Designing a minibinder against a Streptomyces F420-dependent oxidoreductase

The target is a PPOX class F420-dependent oxidoreductase from Streptomyces, or possibly one domain of it.

Target sequence: METIRELEPYVKQYTVLLSSRRPDGSAAHTPVSIAVEGDHAYIRTFSSAWKVDRMRNHPVVEIAPCTVRGAPTGPAMKAWARLLPQDSKENTHAARTLSRKYPALHGVAVPLVHRLKRDRTLHYELRPVTDDT

The starting binder has 69 residues, with two helices joined by a long loop: QPKTKKELEKELINQFAPFFYELYVPPYDGDPFDPENPYPEAKKKAEEAYKEAEKFAKGLADIIVKARQ

The two are predicted to dock like this:
């Protein structure tokens, strides 16, 4: 499936800035990894991360290209964040898609951390929010 | 042409940085690089995360380059 125009800036981008909403409406910013697949993208996070609660309460997030240290380098794009069910084929597919883009991360670092922290990896599907009228 | 050690390090830092931020910066509300963050400890932890990602990336890049020889 061909990558849609809105996601082209994220195809080769390794670090993106994810902005999620606190209950008071302010944004919280976290650098994340991303893998684009056609008209959507996948991100991963630990189940203990505060952004999990924020995206549950406010599923519209923003992503922007950024430096490796999280400084934005281009305009933000709104996206709809959907948590993938952990025992689903969708979740397995997201994990594989991210592994293809980040082979060293998934081959070495993620297995080490799962042994140490007993935390879970969660995957989200991000879809651009369209201005539909 | 095969990538130099420095080119590999840059790519590997890119892969690891967001992962190490999740490891070293504990759950909290905020971007550790936000200039309005009132907690110097969060900023300190973010710098540690970057340094650990860099250290890990350099080690792996060295292994990859040596495997070519």
């Amino acid at each position: 499936m061909e990558t849609i125009r809105e996601l082209e800036p994220y195809v080769k981008q390794y670090t993106v800035l994810l902005s999620s909403r606190r209950p008071d409406g302010s944004a919280a910013h976290t650098p994340v990894s991303i893998a684009v697949e056609g008209d959507h993208a996948y991100i991963r996070t630990f189940s203990s991360a505060w952004k999990v609660d924020r995206m549950r309460n406010h599923p519209v997030v923003e992503i922007a290209p950024c430096t490796v240290r999280g400084a934005p380098t281009g305009p933000a794009m709104k996206a709809w964040a959907r948590l993938l069910p952990q025992d689903s084929k969708e979740n397995t597919h997201a994990a594989r898609t991210l592994s293809r883009k980040y082979p060293a991360l998934h081959g070495v670092a993620v297995p080490l951390v799962h042994r140490l922290k007993r935390d879970r990896t969660l995957h989200y599907e991000l879809r651009p929010v369209t201005d539909d009228t | 042409q095969p990538k130099t050690k420095k080119e590999l390090e840059k790519e590997l830092i890119n892969q690891f940085a967001p992962f190490f931020y999740e490891l070293y910066v504990p759950p909290y509300d905020g971007d550790p690089f936000d200039p309005e963050n009132p907690y110097p400890e969060a900023k300190k932890k973010a710098e540690e995360a970057y340094k650990e990602a860099e250290k890990f990336a350099k080690g792996l890049a060295d292994i990859i380059v040596k495997a070519r020889q």

The site spans target strands bearing His29, Pro31, Arg44 and Phe46, helices bearing Trp50, Ala104 and Leu105, and a loop bearing Val68 and Arg69. All structures and binding effects here are model predictions, not experimental findings. Each trial alters the reference, meaning the best design so far.

Trial 1. L23E replaces a leucine in the binder's first helix that rests against target Phe46 and Val113. The substitution is expected to reduce affinity. The complex cannot be modelled with confidence, so the new contacts are unknown, but a carboxylate probably suits these nonpolar neighbours poorly.

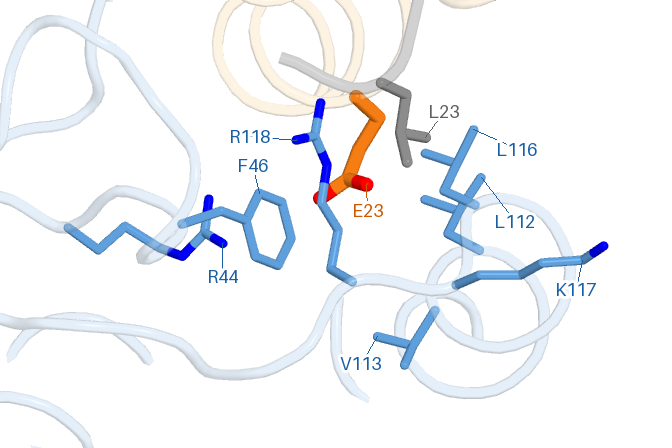
L23E near target Phe46 and Val113, with the old side chain gray, the new one orange and target residues blue. These views use one predicted model apiece and draw its polar contacts as dashes; only those that persist from model to model count as bonds in the text.

Trial 2. Q15E changes a first-helix glutamine that touches target Tyr14 and Tyr102 and hydrogen-bonds to the Ala104 backbone. This is expected to enhance affinity, and the design becomes the reference. The glutamate bonds to the backbone of both target Ala104 and Leu105, plausibly because a carboxylate can accept hydrogen bonds from adjacent amides.

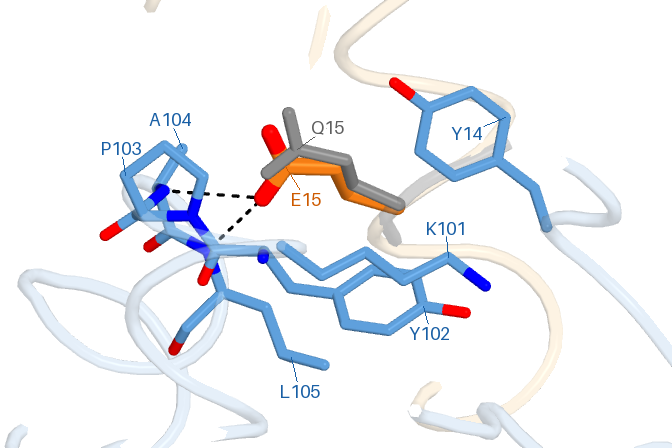
Q15E beside target Tyr102, Ala104 and Leu105.

Trial 3. N14H+A17Y+F33S alters binder Asn14, which contacts target Tyr14; Ala17, which grazes target Val68; and loop residue Phe33, which lies on target His29 and Pro31. A large reduction in affinity is expected. The histidine adds hydrogen bonds to target Thr15 and the tyrosine meets Pro31 and Val68, but the serine has no lasting contact. Losing the phenyl ring may outweigh these gains, though the three effects cannot be separated.

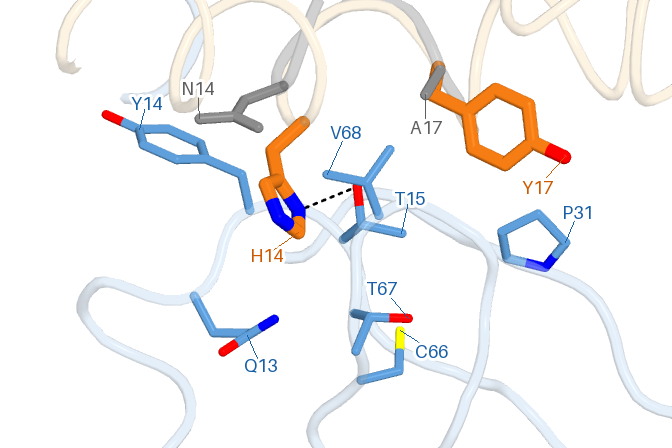
N14H and A17Y with target Tyr14, Thr15, Pro31 and Val68.

Trial 4. D34A removes a binder loop aspartate that leans on target His29. Affinity is expected to fall. Alanine makes no stable contact, and binder Asp31 loses a hydrogen bond to the same histidine, suggesting that Asp34 helps position the loop.

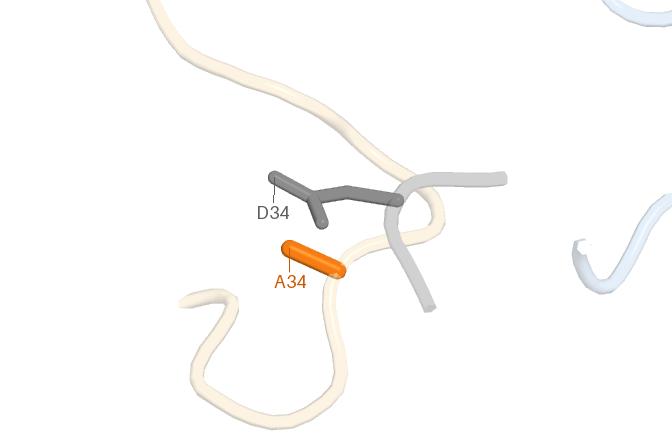
D34A, with the old binder overlaid on the new pose and no target residue near enough to draw.

Trial 5. P26D+P27H replaces two binder loop prolines, the first without a persistent contact and the second against target Trp50. The pair is expected to enhance affinity and is carried forward. The aspartate touches target Ala49 and forms a salt bridge with Lys51, while the histidine keeps the Trp50 contact and bonds to the Ser48 backbone. Either residue may help by supplying polar interactions that a proline side chain cannot.

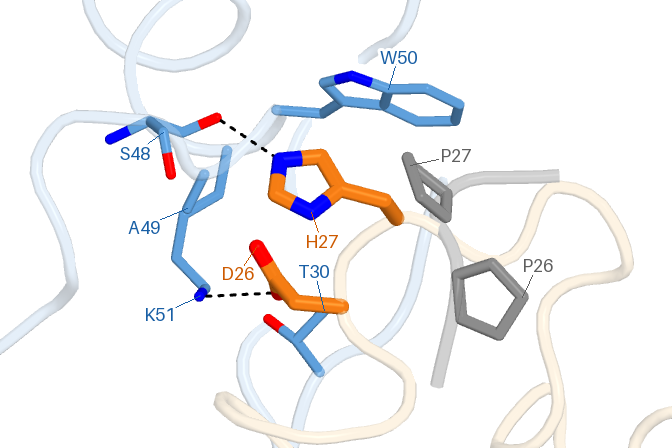
P26D and P27H alongside target Ser48, Ala49, Trp50 and Lys51.

Trial 6. Y50D changes a tyrosine in the binder's second helix that covers target Val68 and Arg69. It is expected to reduce affinity sharply. The aspartate forms a salt bridge with Arg69 but leaves Val68, and binder Tyr21 loses its bond to that valine's backbone. An exposed charge pair seems a poor trade for the ring's broad packing.

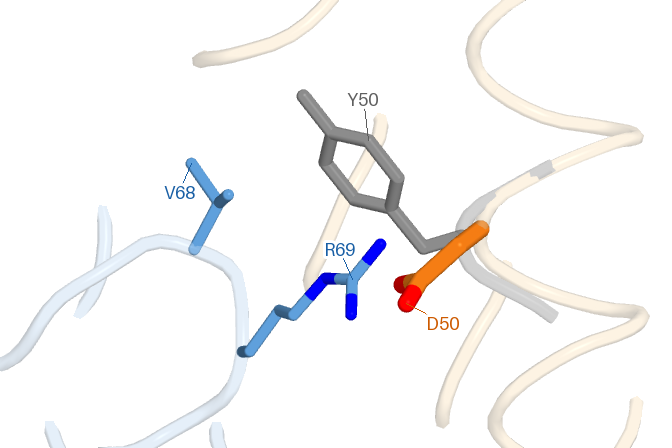
Y50D opposite target Val68 and Arg69.

Trial 7. Y28L+K45I alters binder Tyr28, which only brushes target Trp50, and binder Lys45, which has no regular target partner. Expected affinity is essentially unchanged, and the reference stays. The leucine likewise skims Trp50 and the isoleucine finds no partner, so both positions appear peripheral.

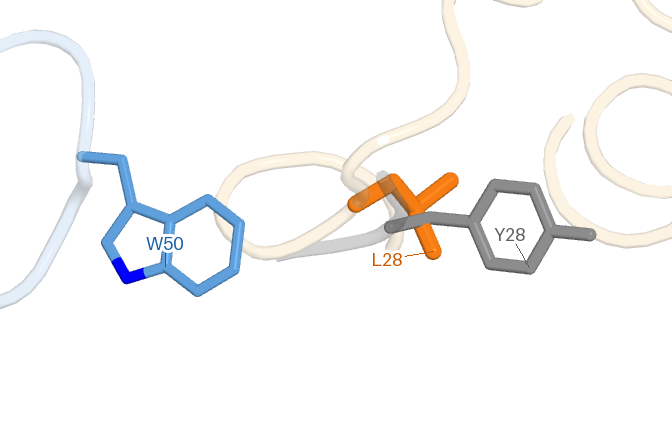
Y28L near target Trp50.

Trial 8. D29Y replaces a binder loop aspartate lying against target Trp50. A steep drop in affinity is expected. The tyrosine hardly reaches Trp50, and binder Pro18, Asp26 and Phe33 each lose a contact. The ring may disturb the loop, but these small changes do not fully explain so large an effect.

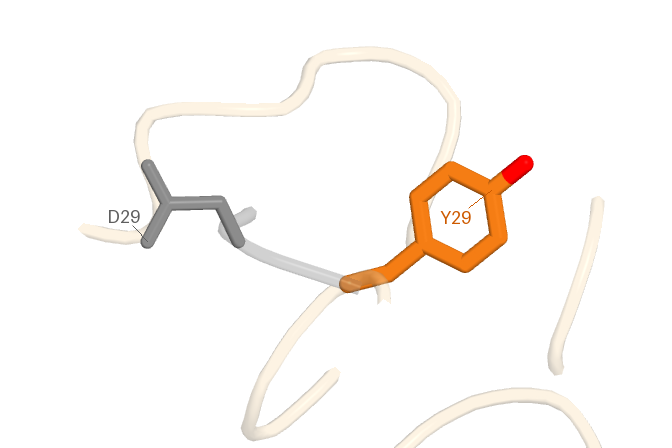
D29Y, with the old binder superimposed on the new pose and no target residue within drawing range.

Trial 9. L12Y+F16L+H27N changes binder Leu12, which grazes target Ala104; Phe16, which contacts target Ala104, Leu105 and Val108; and His27, which touches target Trp50 and bonds to the Ser48 backbone. Together they are expected to enhance affinity, giving a new reference. The tyrosine settles on Ala104, the leucine keeps all three contacts, and the asparagine bonds to the backbone of both Ser48 and Trp50. Closer packing and the extra hydrogen bond could both contribute, but no substitution is tested alone.

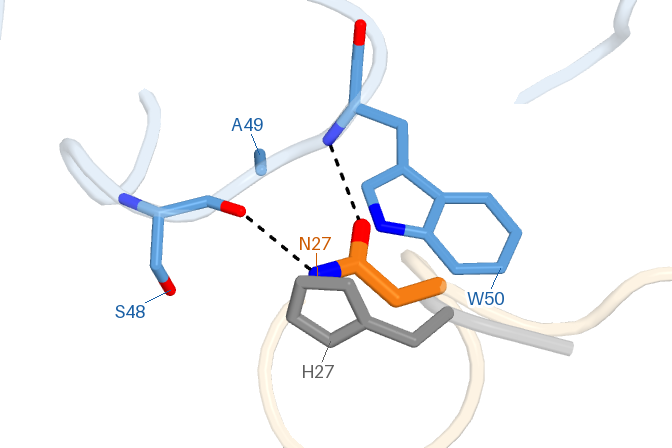
H27N beside target Ser48, Ala49 and Trp50.

Trial 10. L23M changes the binder leucine on target Phe46. The model expects reduced affinity. Methionine still touches Phe46, and the only loss is between binder Asp29 and target Trp50, so the contacts offer little explanation. Leucine's branched, less flexible shape may matter alongside its hydrophobicity.

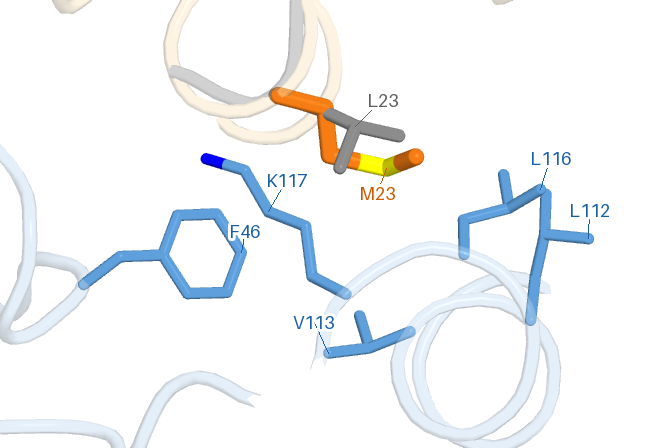
L23M near target Phe46, Val113 and Leu116.

Trial 11. F33V shrinks the binder loop residue that spans target Leu17, His29, Pro31 and Gly70. This is expected to reduce affinity greatly. Valine retains only Pro31 and Gly70, and binder Asp34 and Pro35 also come away from His29. The ring probably both fills this surface and seats the surrounding loop.

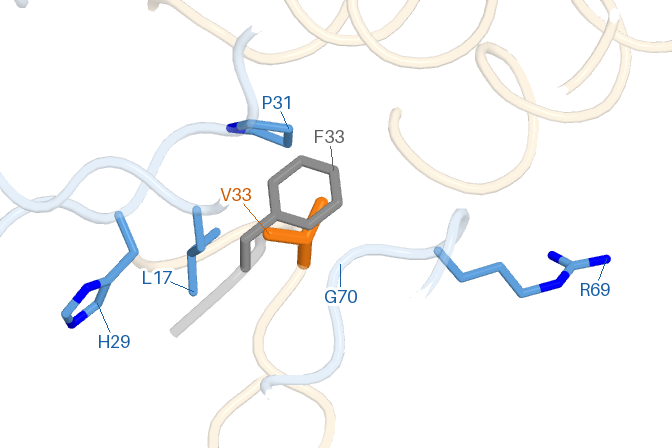
F33V among target Leu17, His29, Pro31 and Gly70.

Trial 12. D31S replaces a binder loop aspartate that forms a salt bridge with target Arg22 and hydrogen-bonds to the side chain and backbone of His29. Lower affinity is expected. Serine keeps the backbone bond but loses the other two links, which likely depend on the carboxylate's charge and reach.

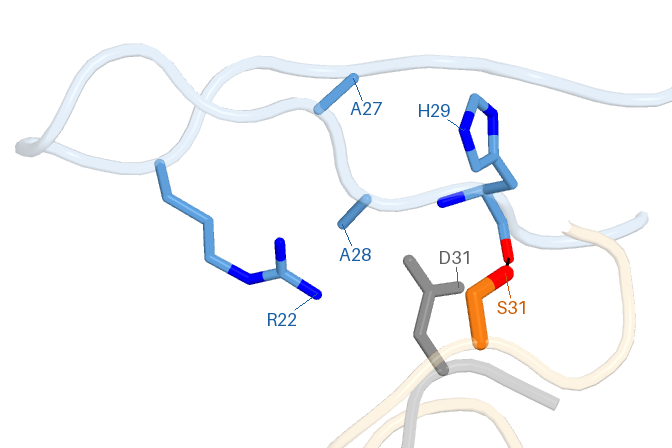
D31S with target Arg22 and His29.

Trial 13. F33N+Y50F alters binder Phe33, on target Leu17, His29, Pro31 and Gly70, and binder Tyr50, on target Val68 and Arg69. Expected affinity falls a long way. The new phenylalanine preserves both of the tyrosine's contacts, whereas the asparagine merely brushes target Pro72. Given trial 11, position 33 is the likelier cause, although a cost from the missing hydroxyl cannot be excluded.

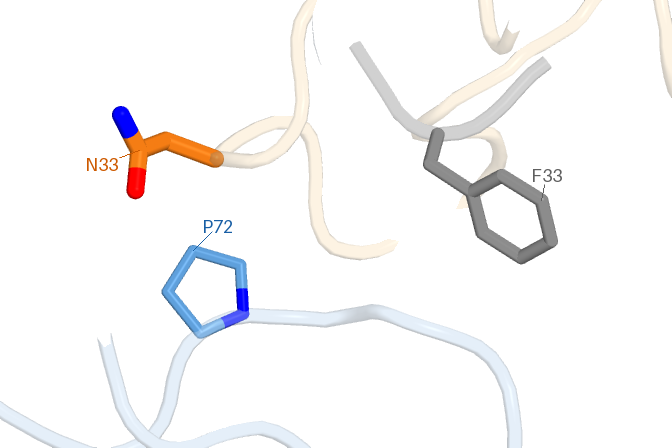
F33N near target Pro72, with the old binder overlaid on the new pose.

Trial 14. Y21F+D29Q+Y50V changes binder Tyr21, which touches target Pro31 and bonds to the Val68 backbone; Asp29, against target Trp50; and Tyr50, over target Val68 and Arg69. The combination is expected to reduce affinity substantially. The glutamine stays on Trp50, but the phenylalanine lacks the hydroxyl for the backbone bond and the valine reaches only Arg69. A looser hold on target Val68 is one possible cause, though no single substitution can be blamed.

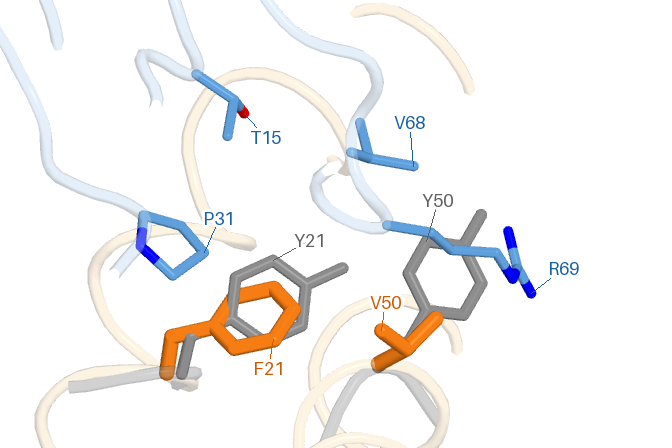
Y21F and Y50V around target Pro31, Val68 and Arg69.

Trial 15. F19W+E22L+L23H replaces three first-helix residues that all touch target Phe46. Binder Phe19 also contacts target Arg44 and Leu105, and binder Glu22 forms a salt bridge with Arg44. Much weaker affinity is expected. The tryptophan keeps the old contacts and adds target Thr45, but the leucine cannot form the salt bridge and the histidine leaves Phe46. Either loss could matter, as could crowding by the larger ring.

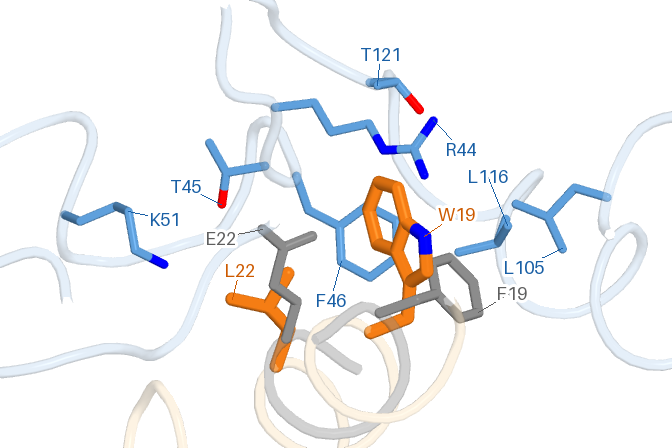
F19W and E22L against target Arg44, Thr45, Phe46 and Leu105.

Trial 16. D31Y changes the binder aspartate that links target Arg22 and His29. It is expected to reduce affinity severely. The tyrosine only grazes Arg22, the His29 bonds disappear and the binder shifts on the target. As with serine, the carboxylate's interactions are lost, and the added bulk may account for the greater penalty.

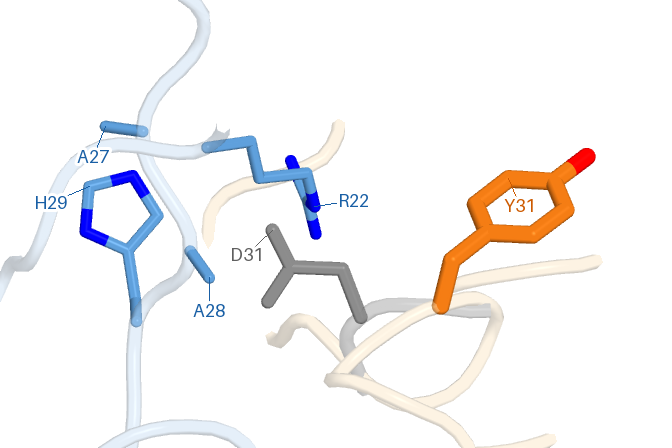
D31Y near target Arg22 and His29.

The best design overall comes from trial 9 and carries L12Y+Q15E+F16L+P26D+P27N relative to the start. Its interface is modelled with confidence, and its expected affinity is far higher than that of the starting binder.

Final sequence: QPKTKKELEKEYINELAPFFYELYVDNYDGDPFDPENPYPEAKKKAEEAYKEAEKFAKGLADIIVKARQ

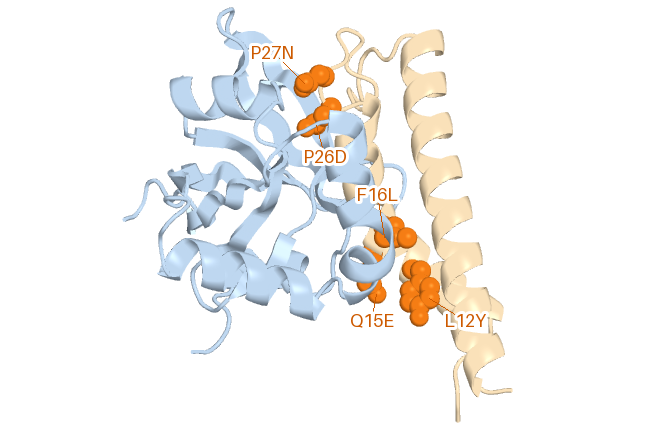
The final complex, with the target pale blue, the binder pale orange and side chains that differ from the start as orange spheres.

The predictions favor a binder that combines well-fitted nonpolar side chains with precisely placed polar ones. In the first helix, they favor Glu15 against the target backbone near Ala104 and Leu23 on target Phe46. In the loop, they favor the Phe33 ring over target His29 and Pro31, the Asp31 carboxylate between target Arg22 and His29, and aspartates at 29 and 34. In the second helix, they favor Tyr50 across target Val68 and Arg69.

Other preferences rest only on combined substitutions. These include binder Asp26 and Asn27 along target Ser48 to Lys51, binder Tyr12 and Leu16 near target Ala104, and the retained binder Phe19, Tyr21 and Glu22. The predictions argue against a charge at binder position 23, smaller residues at 33, tyrosine at 29 or 31, and giving up the ring at 50 for a salt bridge.